# Designing a minibinder for ATP synthase subunit delta

The target is subunit delta of ATP synthase from the Bacteroidota/Chlorobiota group. Its site is a helical surface with both hydrophobic and charged side chains.

Target sequence: MINKKVARRYTLALHAISEERTVTDLVKSDVSLFKKAIEDSRELKTFLHSPVINARKKKAVLEQLFGDKVNELTLKFILILADKGRESYLYDISVDFLNLVNEKRGIVTANIRTAIELTESEKKNLESKLKEYTGKQINAHFTIDKSIKGGFVAQVHDTIIDASIKRQLEMLYEHFKQGSFTNN

Starting 69-residue minibinder: GRERERARERRKLERAFRALRIYLSQADVYLALEANAGSDSERRRALYRRLAALYQMQREVHREAAADD

All structures and binding effects here are computed predictions, not measurements. Each step mutates the template, the best design so far, and is compared with it.

## 1. A16M

What happens when Ala16 in the binder's first helix becomes methionine?

A16M ranks better and becomes the template. Alanine touches the target's Arg21, while the longer methionine also reaches Leu73, a hydrophobic contact that may explain the gain. Elsewhere, the binder's His62 meets target Glu20, while binder residues Phe17, Leu20 and Tyr23 lose some packing.

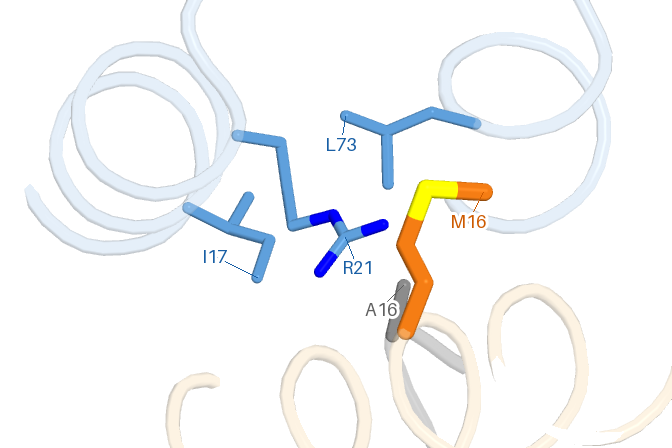
A16M near target Ile17, Arg21 and Leu73, with the old side chain gray, the new one orange and target residues blue. The close-ups each come from a single predicted structure, whose polar contacts are dashed; the text counts only contacts that most of the models share.

## 2. L24A

How does the binder respond to alanine in place of Leu24?

L24A is predicted to bind far more weakly. Leucine nestles against the target's Tyr10, Phe77 and Ile80, and the variant has no reliable binding position. A methyl group probably leaves this hydrophobic pocket underfilled.

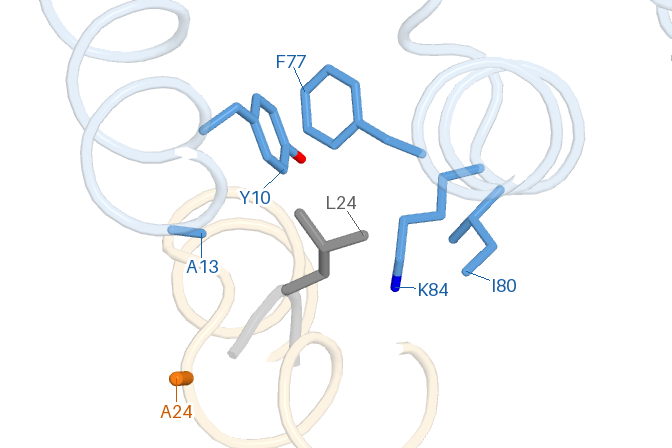
L24A overlaid on the template's pose, beside target Tyr10, Phe77 and Ile80.

## 3. L47A

What does L47A do in the binder's second helix?

It ranks worse. Neither side chain consistently touches the target, but the binder's His62 loses its hydrogen bond and packing with target Glu20, which binder Arg63 now contacts. The effect seems indirect, perhaps through how the binder's helices fit together.

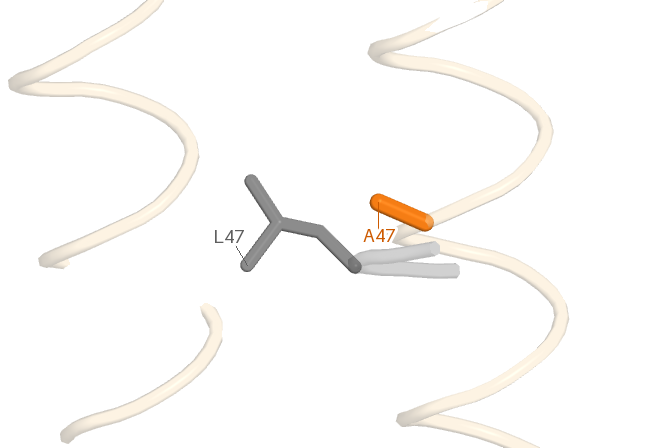
L47A, with the old binder overlaid on the new pose and no target residue close enough to draw.

## 4. A19G, Y23R, D28K

How do A19G, Y23R and D28K fare together?

The combination is computed to be highly unfavorable, and its placement is uncertain. In the template, Ala19 only grazes target Ile17. Tyr23 lies against target Ala13, Ala16 and Ile17 and hydrogen-bonds to Glu20, while Asp28 bonds to target Tyr10 and pairs with Lys84. A lysine there could repel Lys84, but no mutation can be blamed individually.

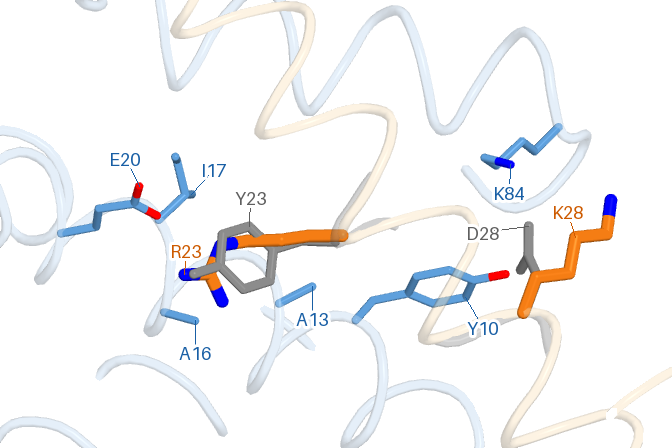
Y23R and D28K overlaid on the template's pose, near target Tyr10, Ile17, Glu20 and Lys84.

## 5. E34K

What follows from reversing the charge of the binder's Glu34?

E34K is predicted to diminish binding sharply. Glutamate forms a salt bridge with target Arg9, and with lysine the complex cannot be modelled confidently. The swap presumably turns attraction into repulsion.

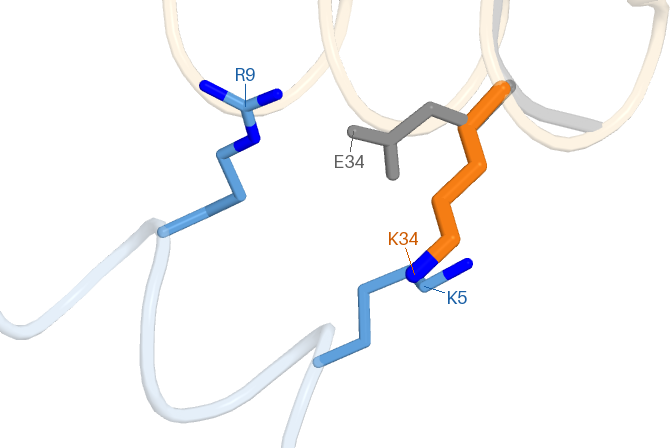
E34K overlaid on the template's pose, beside target Lys5 and Arg9.

## 6. M16W

How does tryptophan compare with methionine at binder position 16?

M16W ranks lower. The ring keeps contact with target Arg21 but loses Leu73, although the binder's Tyr23 and Leu24 gain some packing. As with alanine, missing Leu73 goes with a lower rank, suggesting that flexible reach matters more than bulk.

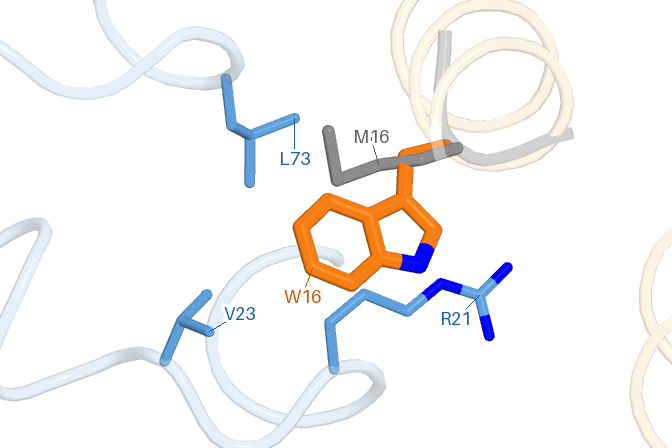
M16W beside target Arg21, Val23 and Leu73.

## 7. L20V, R21Q, E34F

What is the joint effect of L20V, R21Q and E34F?

The design ranks far worse, with no dependable docked structure. The template's Leu20 fits among target Leu73, Lys76, Phe77 and Ile80, which valine may be too short to span. Its Arg21 touches target Ile80 but sits near the like-charged Lys76. Glutamine would relieve that repulsion, while phenylalanine cannot keep Glu34's salt bridge. These effects cannot be separated.

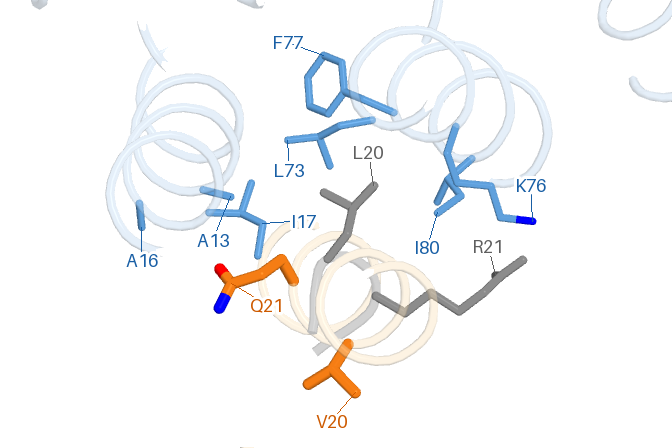
L20V and R21Q overlaid on the template's pose, near target Leu73, Lys76, Phe77 and Ile80.

## 8. F17W, L24Y, Y30F

What comes of combining F17W, L24Y and Y30F?

Predicted binding is much weaker, and the binder's position becomes unclear. The template's Phe17 rests on target Glu72 and Lys76, and its Tyr30 on Arg9. A tyrosine ring may crowd the pocket that Leu24 fills, though the other mutations could also contribute.

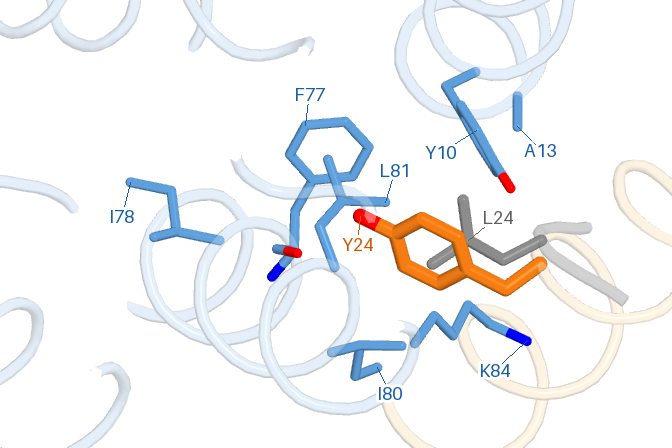
L24Y overlaid on the template's pose, among target Tyr10, Phe77, Ile80 and Leu81.

## 9. L24Q

What does glutamine do at binder position 24?

L24Q ranks far lower and yields no trustworthy complex. Glutamine is close to leucine in size, but burying its polar amide against target Phe77 and Ile80 is probably costly. Together with L24A, this suggests the pocket needs both volume and hydrophobicity.

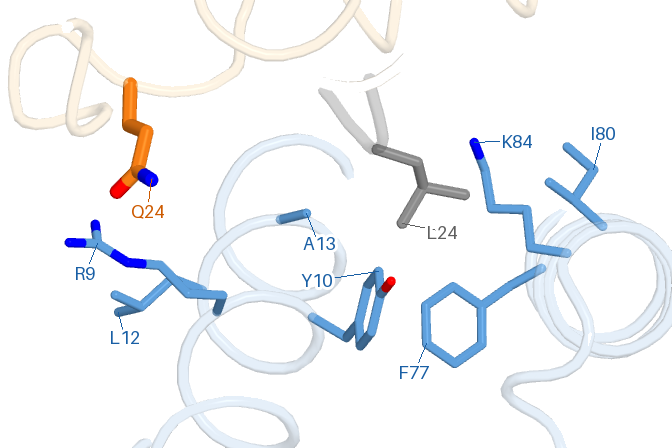
L24Q overlaid on the template's pose, beside target Tyr10, Phe77 and Ile80.

## 10. M16A, Y30E, E34D

How does the binder fare with M16A, Y30E and E34D?

This set is computed to be strongly unfavorable, leaving the binding mode unresolved. M16A undoes the earlier gain, and the other mutations alter side chains facing target Arg9. Aspartate keeps Glu34's charge but may fall short of the arginine. Each mutation's share is unknown.

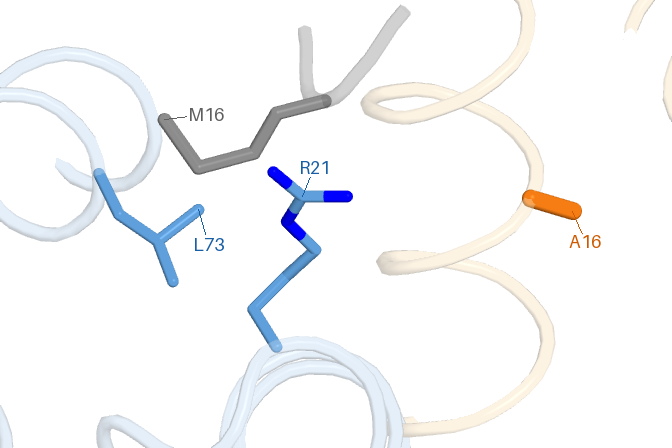
M16A overlaid on the template's pose, near target Arg21 and Leu73.

## 11. Y30E

What does Y30E do alone?

It is predicted to bind more weakly. Like tyrosine, glutamate lies against target Arg9, and it adds a salt bridge, but the binder's Leu31 loses contact with target Tyr10. The ring's broad surface may be worth more than another exposed charge pair.

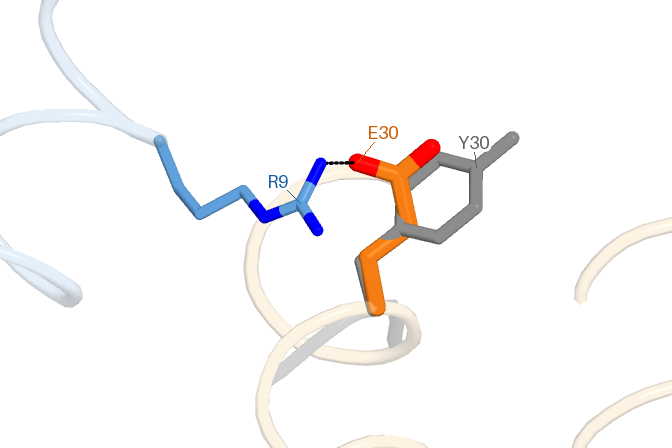
Y30E beside target Arg9.

## 12. L13K, L24N, D28Q

Where do L13K, L24N and D28Q leave the design?

It ranks much worse and cannot be placed with confidence. The template's Leu13 touches target Glu72, which lysine could complement. However, asparagine brings polarity into Leu24's pocket, and glutamine gives up Asp28's salt bridge with target Lys84. L24N is a plausible cause, given L24Q, but is not tested alone.

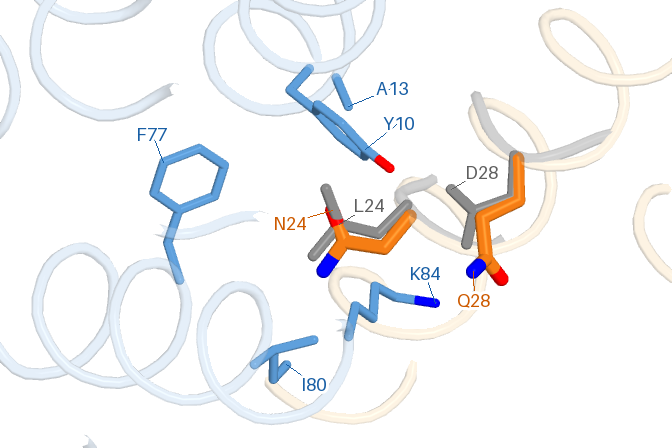
L24N and D28Q overlaid on the template's pose, near target Tyr10, Phe77, Ile80 and Lys84.

## 13. E34A

What if the binder's Glu34 becomes alanine?

E34A greatly diminishes predicted binding, again without a reliable arrangement. Alanine removes the salt bridge to target Arg9 without adding positive charge. Repulsion is therefore not needed to explain E34K, and the bridge itself appears important.

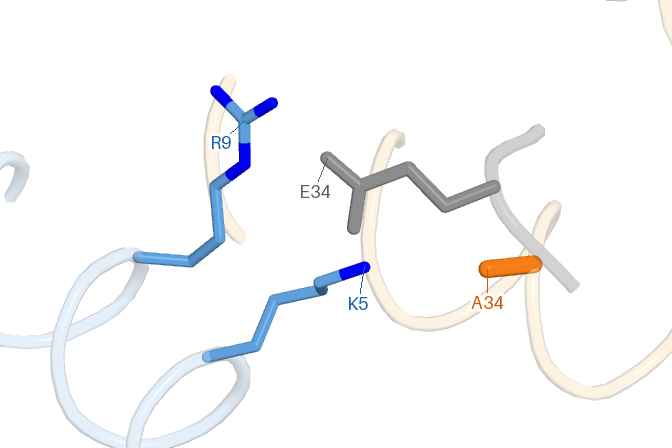
E34A overlaid on the template's pose, beside target Lys5 and Arg9.

## 14. K12Y

How does tyrosine fare in place of the binder's Lys12?

K12Y ranks far lower. Lysine makes no lasting target contact in this template, whereas tyrosine leans on target Arg21. The contacts do not explain the drop.

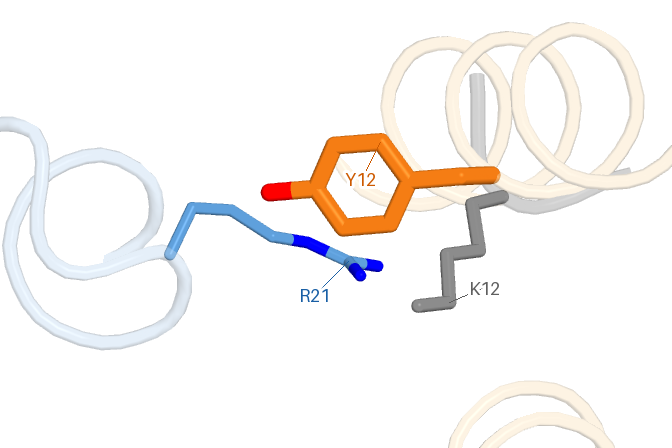
K12Y beside target Arg21.

## 15. L13R, A19L, S25D

What results from L13R, A19L and S25D together?

The combination is predicted to boost binding and becomes the template. Arg13 keeps leucine's contact with target Glu72 and adds a salt bridge. Leu19 packs against target Ile17, and Asp25 pairs with target Lys84, partners that alanine and serine only brush. The binder's Met16 and Leu24 also gain packing. Each mutation suits its neighbor chemically, but the credit belongs to the set.

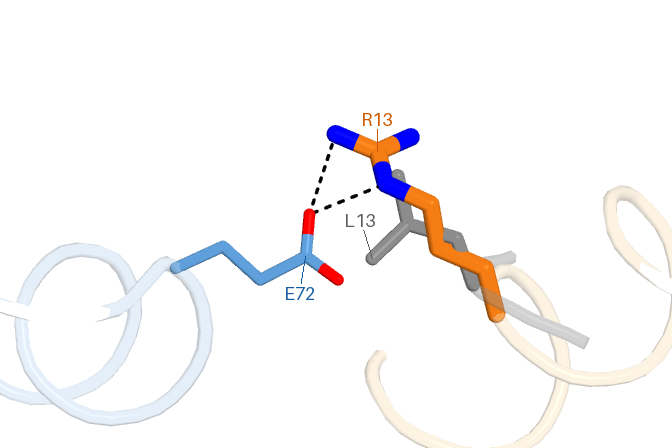
L13R beside target Glu72.

## 16. F17M, L19F, L24I

What is the effect of F17M, L19F and L24I?

The variant is predicted to bind much more weakly. Binder positions 17 and 19 keep their partners, while Ile24 stays in the pocket but trades target Ala13 for Lys84. The binder's Met16 loses target Ile17, Asp28 gains packing on target Tyr10, and Glu34 gains a salt bridge to target Lys5. Side-chain shape may matter, but these shifts do not clearly account for the loss.

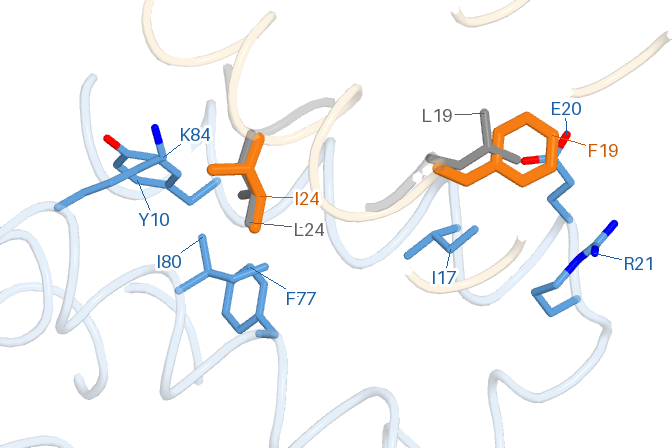
L24I and L19F near target Tyr10, Ile17, Phe77, Ile80 and Lys84.

## What this target wants

The best design comes from step 15 and carries L13R, A16M, A19L and S25D. It ranks better than the start and has a confidently predicted interface.

Final sequence: GRERERARERRKRERMFRLLRIYLDQADVYLALEANAGSDSERRRALYRRLAALYQMQREVHREAAADD

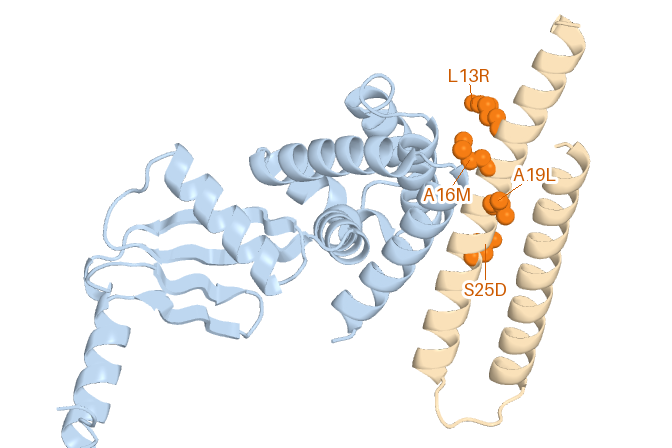
The final complex, with the target pale blue, the binder pale orange and side chains that differ from the start as orange spheres.

The predictions favor a hydrophobic stripe along the binder's first helix. Leu24 fills the pocket at target Tyr10, Phe77 and Ile80, and Met16 reaches target Leu73. The binder's Phe17, Leu19, Leu20, Tyr23 and Leu31 extend the stripe, though none is tested alone.

Around it, the predictions favor complementary charges. The clearest case is Glu34 facing target Arg9, with Arg13 at target Glu72 and Asp25 and Asp28 at target Lys84 supported only by combined mutations. Binder position 30 does better with tyrosine than glutamate.

On the binder, the predictions argue against small or polar residues at 24, losing the acid at 34, tryptophan at 16, tyrosine at 12 and trimming Leu47. An added contact does not guarantee a higher rank.